# Weighing replacements in a minibinder against leukocyte cell-derived chemotaxin 2

The target is leukocyte cell-derived chemotaxin 2 from teleost fish.

Target sequence: MKTAILLLTVVLMECEMAKFGQLCSGNSSNRRRTGDNWGQGQYGASRTDHVHKGIDIVCNDGATVYAPFDVKLNGKVTVYTNPKKAAINDGINLSGEGLCFKLFYVKPDSYSGVVKKGQRIGTLLPMQSVYPGITSHVHVQMCDKSDPTKYF

Starting binder: QLITIITDIIDIIIALILTLILRRLQKLIAERKAYRQNRRSNAESNLRSSGDKGKGKELLKQVNKQNKKEEEEDEQLNKIIKIMKIIIFKLLQ

The two are predicted to dock like this:
């Protein structure tokens, strides 16, 4: 009896780590961008003058972006200073399940309020118009720029 | 034999209550961390957009000082969590 309860408590302790639910319509498994002429989607992937500080979840231009769990919307994210990237230069700061994170390339319906798991946050911006041939995606970045991979 | 059964049931009930308290405490620490990260991110954004860089730098310094104090509090709470885990394991041996 006690051994079975001990195993249950260990399982309950392990189940406390948050996992991201579906972020993008058409991608129920949160498939990652694997690679294209613009780069790879994993955390730490090489970029021209830096390393990738988040992970890229495949998401078609114009697709609906969903809350991965219950979230609070904590204001606008501005990704770029270059006006040539204005078409995709938006995102949203979020918190939920004890995490602080950002979604890039998302035009949210609102920059404040609460959104329940699985409900619409907004729309993915037209990545193809700025990066022809890229695998369109939502970029997930932790507020402290740590690796978000363990939450997927 | 009866005493042992009763003692085991009591131990299990206490262990389950402690496990629920531990999970709530862990969630609180995680929420406190997320709040600090958001507060720091907002202060950094304000500094970049501020016309008064001296005031923006002072605000960021104050936020960093408060965040460090709260991180130290969470370290103490994490020590308590370690003790609670030991107690739970001992009750269920």
């Amino acid at each position: 009896m006690k051994t079975a309860i001990l195993l249950l408590t260990v399982v309950l302790m392990e189940c406390e780590m948050a996992k991201f639910g579906q972020l993008c319509s058409g991608n129920s498994s949160n498939r990652r961008r694997t690679g294209d002429n613009w780069g790879q989607g994993q955390y730490g992937a090489s970029r021209t003058d830096h390393v990738h500080k988040g992970i890229d979840i495949v998401c078609n231009d114009g697709a609906t972006v969903y809350a991965p769990f219950d979230v609070k919307l904590n204001g606008k994210v501005t990704v770029y200073t270059n006006p040539k990237k204005a078409a995709i230069n938006d995102g949203i700061n979020l918190s939920g399940e004890g995490l602080c994170f950002k979604l890039f390339y998302v035009k949210p319906d609102s920059y404040s309020g609460v959104v329940k798991k699985g409900q619409r946050i907004g729309t993915l911006l037209p990545m193809q118009s700025v990066y022809p041939g890229i695998t369109s995606h939502v970029h997930v970045q932790m507020c402290d720029k740590s690796d978000p991979t363990k939450y997927f | 034999q009866l005493i042992t059964i009763i003692t085991d049931i009591i131990d299990i009930i206490i262990a389950l209550i402690l496990t629920l308290i531990l999970r709530r405490l862990q969630k609180l620490i995680a929420e406190r961390k997320a709040y600090r990260q958001n507060r720091r991110s907002n202060a950094e954004s304000n500094l970049r957009s501020s016309g008064d860089k001296g005031k923006g730098k002072e605000l960021l310094k104050q936020v960093n000082k408060q965040n460090k104090k709260e991180e130290e509090e969470d370290e103490q709470l994490n020590k308590i969590i370690k003790i609670m885990k030991i107690i739970i394991f001992k009750l269920l041996q």

All structures and outcomes here come from comparing computed models of the interface, not from measurements.

## 1. Positions 42 and 92

What happens with p.Asn42Lys + p.Leu92Ser, one replacement in each binder helix?

The pair comes out far ahead in the prediction and becomes the running best. The starting binder cannot be placed reliably on the target. Now Lys42, in the first helix, rests against target Asn74 and hydrogen-bonds to its backbone, while Ser92, in the second, meets target Leu6. Lysine's reach may help, but this trial cannot divide the credit.

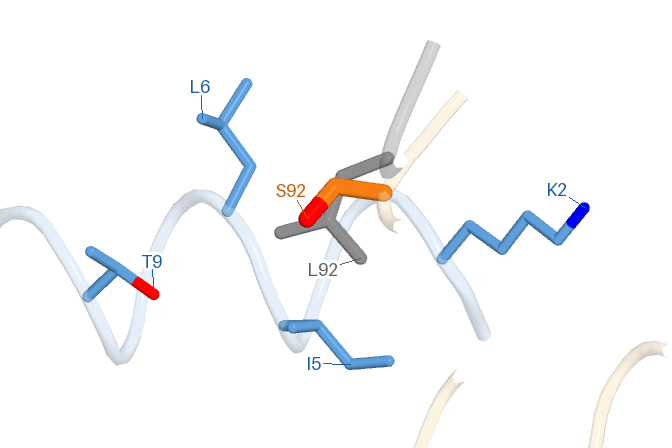
The p.Leu92Ser site, with the old side chain gray, the new one orange, and target Lys2, Ile5, Leu6 and Thr9 blue. The close-ups each come from a single predicted structure, whose polar contacts are dashed; the text counts only contacts that most of the models share.

## 2. Positions 8 and 41

How does the first helix take two glutamines, p.Asp8Gln + p.Ser41Gln?

The calculation strongly disfavors them. In the running best, Asp8 forms a salt bridge with target Lys2 and Ser41 hydrogen-bonds to target Lys102; the variant has no dependable placement. Either the lost charge or the added length could be responsible.

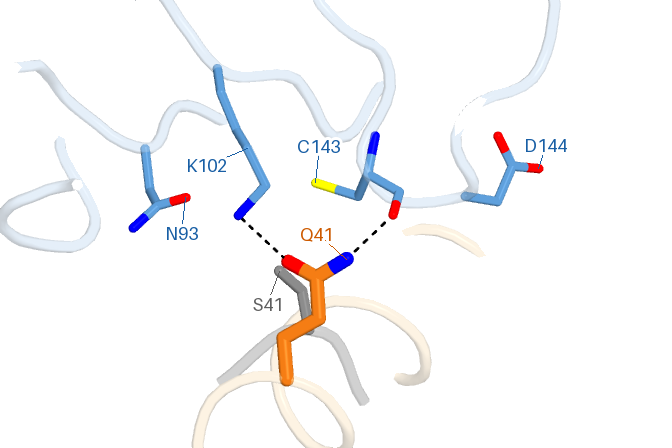
The p.Ser41Gln site with target Asn93, Lys102, Cys143 and Asp144.

## 3. Positions 34 and 88

What follows from p.Ala34Leu + p.Ile88Glu, adding bulk to the first helix and charge to the second?

A large predicted loss follows. Binder Ala34 nestles against target Gly98, Leu99 and Cys100, and Ile88 grazes target Thr9. With both replaced, the binding mode becomes uncertain. Leucine may crowd a tight spot, or glutamate may suit its surroundings poorly.

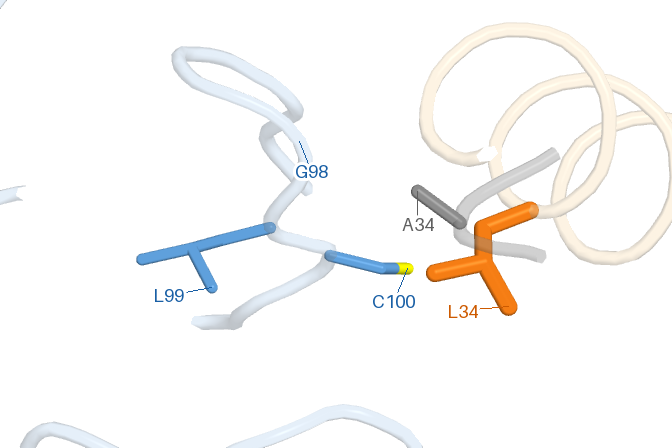
The p.Ala34Leu replacement beside target Gly98, Leu99 and Cys100.

## 4. Position 42

Does p.Lys42Met, similar in length but uncharged, change the picture?

It falls far behind in the prediction, so Lys42 stays. Methionine cannot donate lysine's hydrogen bond to the backbone of target Asn74, and no convincing complex emerges. In this design, the charged tip appears to matter beyond length alone.

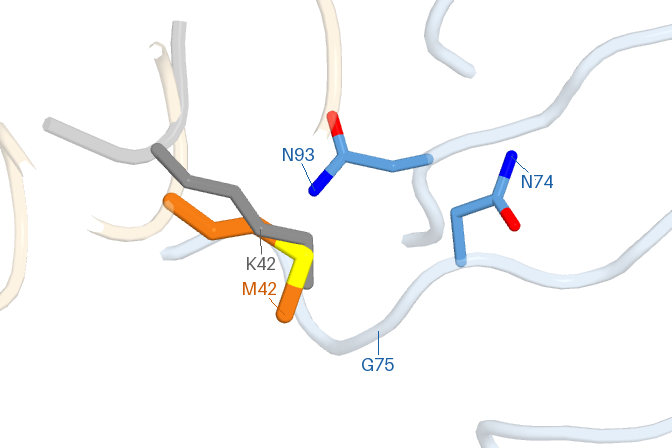
The p.Lys42Met site with target Asn74, Gly75 and Asn93.

## 5. Positions 16 and 38

How do two conservative replacements in the first helix, p.Leu16Ile + p.Asn38Gln, fare?

They are heavily disfavored by the calculation. Beforehand, Leu16 brushes target Leu8 and Asn38 lies against target Asn74; afterward, the binder has no clear position. These modest contacts do not explain so large an effect.

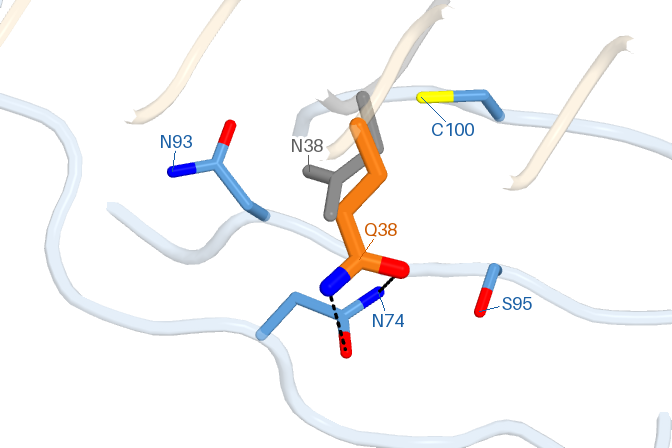
The p.Asn38Gln replacement near target Asn74, Asn93, Ser95 and Cys100.

## 6. Position 49

What does p.Ser49Leu do farther along the first helix?

It brings a predicted gain and joins the running best. Serine has no lasting partner, whereas leucine reaches target Thr78, probably covering that loop residue's methyl group. Binder Arg48 also gains a hydrogen bond to the backbone of target Val79. Together these seem to outweigh losing the salt bridge from binder Lys27 to target Glu97 and the contact of binder Ala34 with target Gly98.

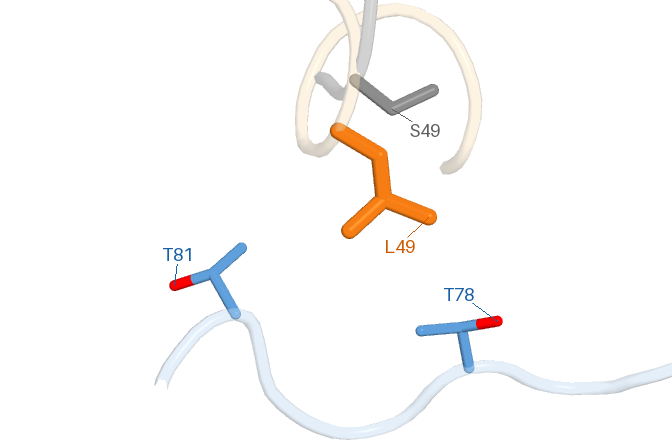
The p.Ser49Leu site with target Thr78 and Thr81.

## 7. Positions 9 and 23

Where does p.Ile9Leu + p.Arg23Asp, which reverses a charge in the first helix, leave the design?

The prediction puts it far behind. Position 9 has no regular target contact either way. Arg23, however, lies against target Leu12, hydrogen-bonds to its backbone and pairs with target Glu16, while aspartate merely skims Leu12. The backbone of binder Leu91 also loses its hydrogen bond to target Lys2. A short acid near Glu16 is the likelier cause, though it is not tested alone.

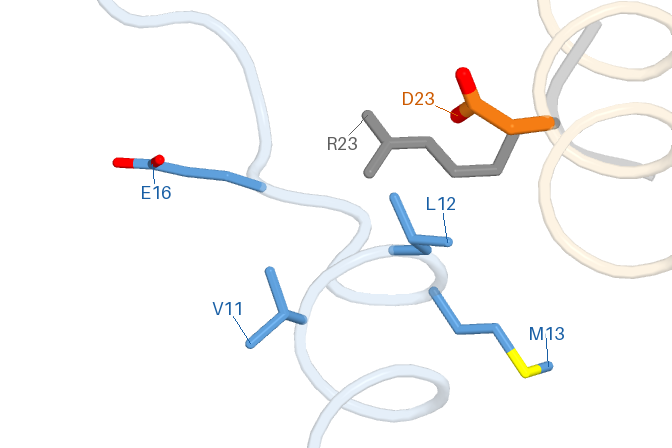
The p.Arg23Asp replacement beside target Val11, Leu12, Met13 and Glu16.

## 8. Position 22

Does shortening the neighboring side chain with p.Leu22Val matter?

The prediction is essentially level, and Leu22 stays. Leucine presses on target Met13, which valine hardly reaches. Binder Phe89 gains contact with target Leu6 as binder Arg48 loses its bond to target Val79, so the changes may offset each other.

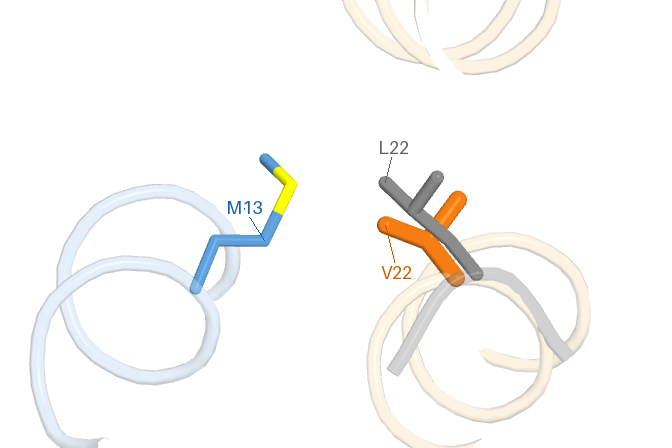
The p.Leu22Val site with target Met13.

## 9. Position 41

What comes of placing an acid in the first helix with p.Ser41Glu?

The predicted loss is large. Ser41 hydrogen-bonds to target Lys102 and sits against target Cys143. Glutamate could in principle pair with that lysine, yet the model finds no reliable arrangement. Together with the glutamine in trial 2, this suggests too little room for a long side chain.

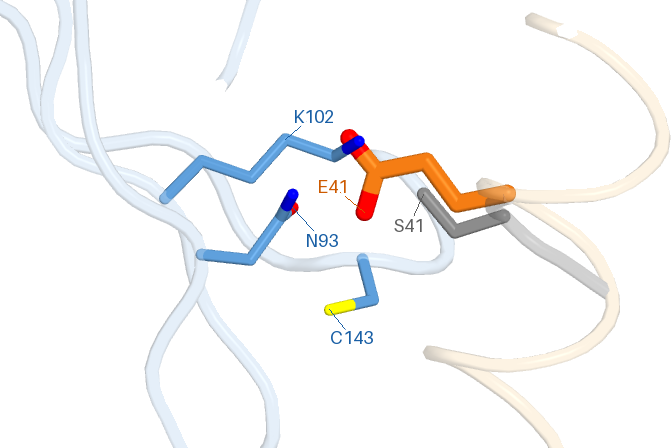
The p.Ser41Glu variant laid onto the earlier design's pose, with target Asn93, Lys102 and Cys143.

## 10. Positions 45 and 92

How does p.Ser45Asp + p.Ser92Leu fare, with an acid one turn farther along and the starting leucine restored?

It is favored by the calculation, and both replacements carry forward. Where Ser45 has no consistent partner, Asp45 forms a salt bridge with target Lys102. Leu92 keeps serine's contacts with Ile5 and Leu6 on the target helix and adds Thr9, while binder Phe89 settles against target Leu6. Charge pairing and nonpolar coverage may both contribute.

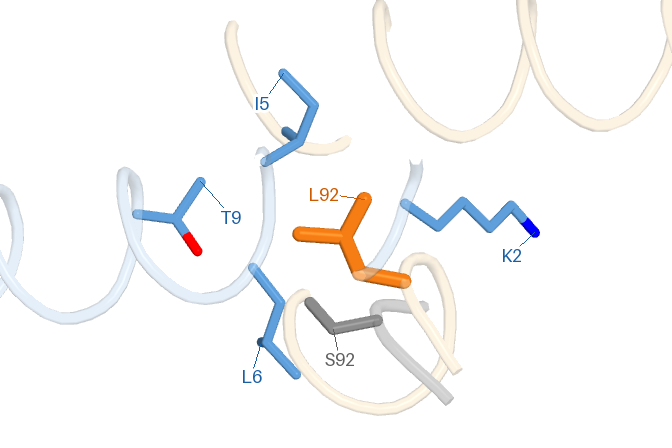
The p.Ser92Leu replacement beside target Lys2, Ile5, Leu6 and Thr9.

## 11. Position 38

What is the effect of a smaller polar residue, p.Asn38Ser?

This variant comes out behind in the prediction. Asparagine rests on target Asn74, whereas serine only grazes target strand residues Asn74, Asn93 and Cys100. Binder Ala34 regains target Gly98, apparently too little to make up for the looser fit.

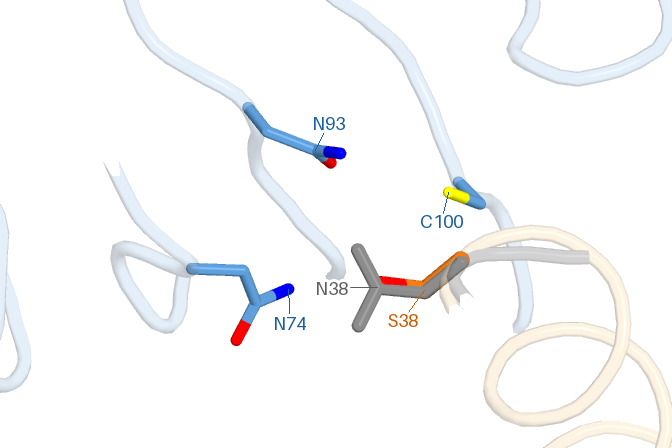
The p.Asn38Ser site with target Asn74, Asn93 and Cys100.

## 12. Positions 38 and 42

What if this stretch turns nonpolar through p.Asn38Ile + p.Lys42Leu?

The calculation disfavors it by a wide margin. Ile38 keeps target Asn74 and adds Cys100, but Leu42 gives up the backbone hydrogen bond and scarcely meets target Asn74 and Asn93. Binder Ala34 also loses target Leu99. Removing lysine is a plausible cause, given trial 4, although isoleucine may share the blame.

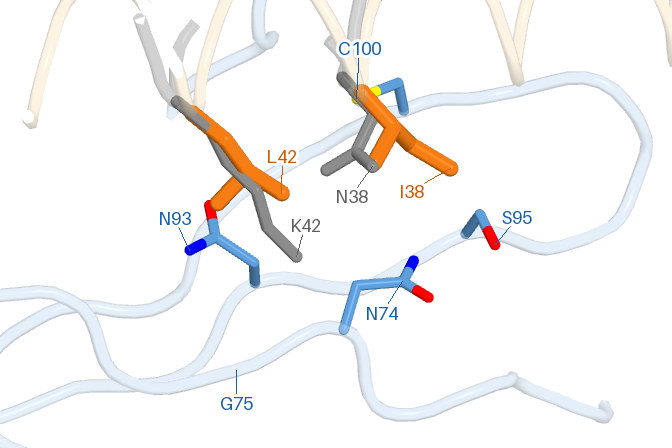
The p.Asn38Ile + p.Lys42Leu pair with target Asn74, Gly75, Asn93, Ser95 and Cys100.

## 13. Position 8

Does a longer acid, p.Asp8Glu, make a difference?

The calculation shows little preference, and Asp8 remains. Glutamate still lies against target Lys2 but lacks aspartate's salt bridge, while binder Thr19 picks up target Thr9. That particular bridge therefore seems dispensable here.

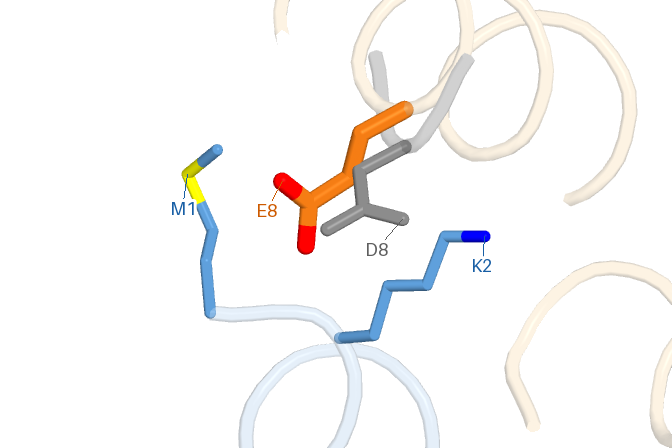
The p.Asp8Glu replacement near target Met1 and Lys2.

## 14. Positions 38 and 88

What results from p.Asn38Phe + p.Ile88Val, enlarging one side chain and trimming another?

The predicted result is about even, and neither is kept. Phe38 extends from target Asn74 to Asn93 and Cys100, and Val88 adds target Thr9 to isoleucine's contact with Met13. Binder Leu16 and Thr19 gain target Ile5 and Thr9, respectively, but binder Lys42 loses its hydrogen bond. The broader packing may simply compensate for that bond.

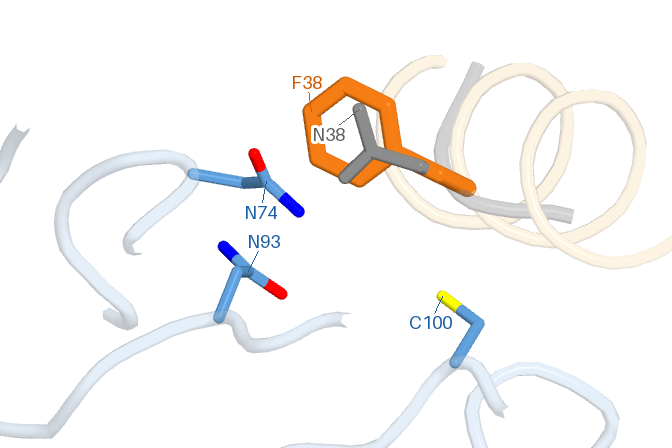
The p.Asn38Phe site with target Asn74, Asn93 and Cys100.

## 15. Position 44

How does the first helix respond to shedding a charge with p.Glu44Ser?

The prediction hardly moves, and Glu44 stays. Glutamate only brushes target Cys143, and serine has no lasting contact, suggesting a peripheral position. New contacts from binder Leu16 and Thr19 to target Ile5 and Thr9 bring no evident advantage.

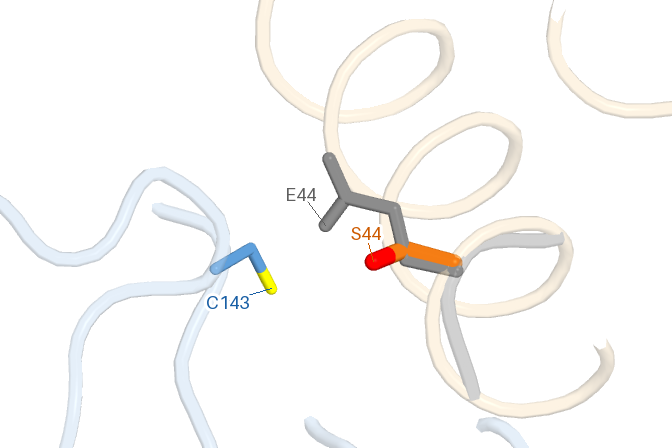
The p.Glu44Ser replacement beside target Cys143.

## 16. Position 12

What happens when p.Ile12Asn makes an early position in the first helix polar?

There is no clear predicted gain or loss, so Ile12 remains. Isoleucine touches target Met1, Lys2 and Ile5, while asparagine holds none of them. Binder Asp11 and Leu91 also lose their bonds to target Lys2. The contacts do not explain why this costs so little.

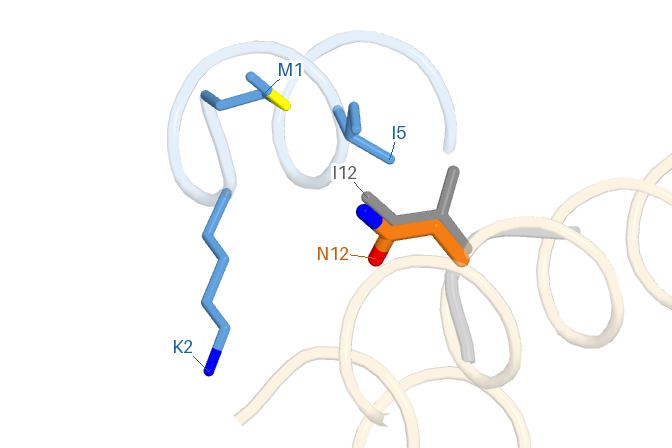
The p.Ile12Asn site with target Met1, Lys2 and Ile5.

## What the predictions favor

The best design overall comes from trial 10 and is far ahead of the start in the prediction, with a confidently modelled interface. It carries p.Asn42Lys + p.Ser45Asp + p.Ser49Leu, position 92 having returned to leucine.

Final binder: QLITIITDIIDIIIALILTLILRRLQKLIAERKAYRQNRRSKAEDNLRLSGDKGKGKELLKQVNKQNKKEEEEDEQLNKIIKIMKIIIFKLLQ

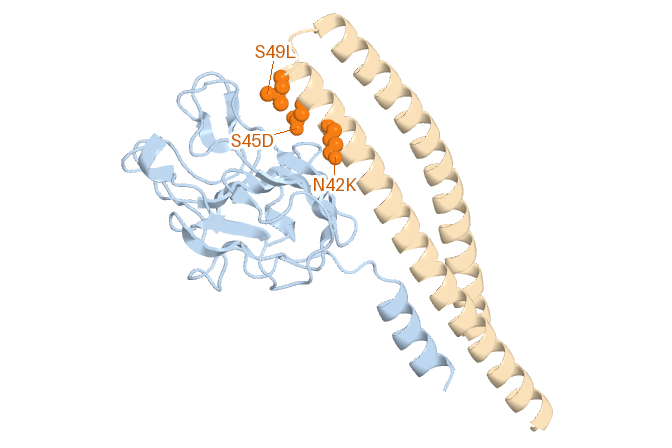
The whole final complex, with the target pale blue, the binder pale orange and side chains that differ from the start as orange spheres.

Against the target's strands and loops, the predictions favor a binder with lysine at 42 to reach the Asn74 backbone, small serine at 41 and aspartate at 45 to meet Lys102, and leucine at 49 to cover Thr78. Along the target helix, they favor arginine at binder position 23 beside Leu12, and nonpolar side chains at 22, 88, 89 and 92 over Ile5, Leu6, Thr9 and Met13. Support for positions 23, 45, 88 and 92 comes from paired replacements, and for 89 from contacts alone.

The calculation tolerates the single replacements tried at binder positions 8, 12, 22 and 44. It argues against a long side chain at 41, a nonpolar one at 42 and shrinking 38 to serine. Less certainly, it also disfavors bulk at 34 and acids at 23 or 88.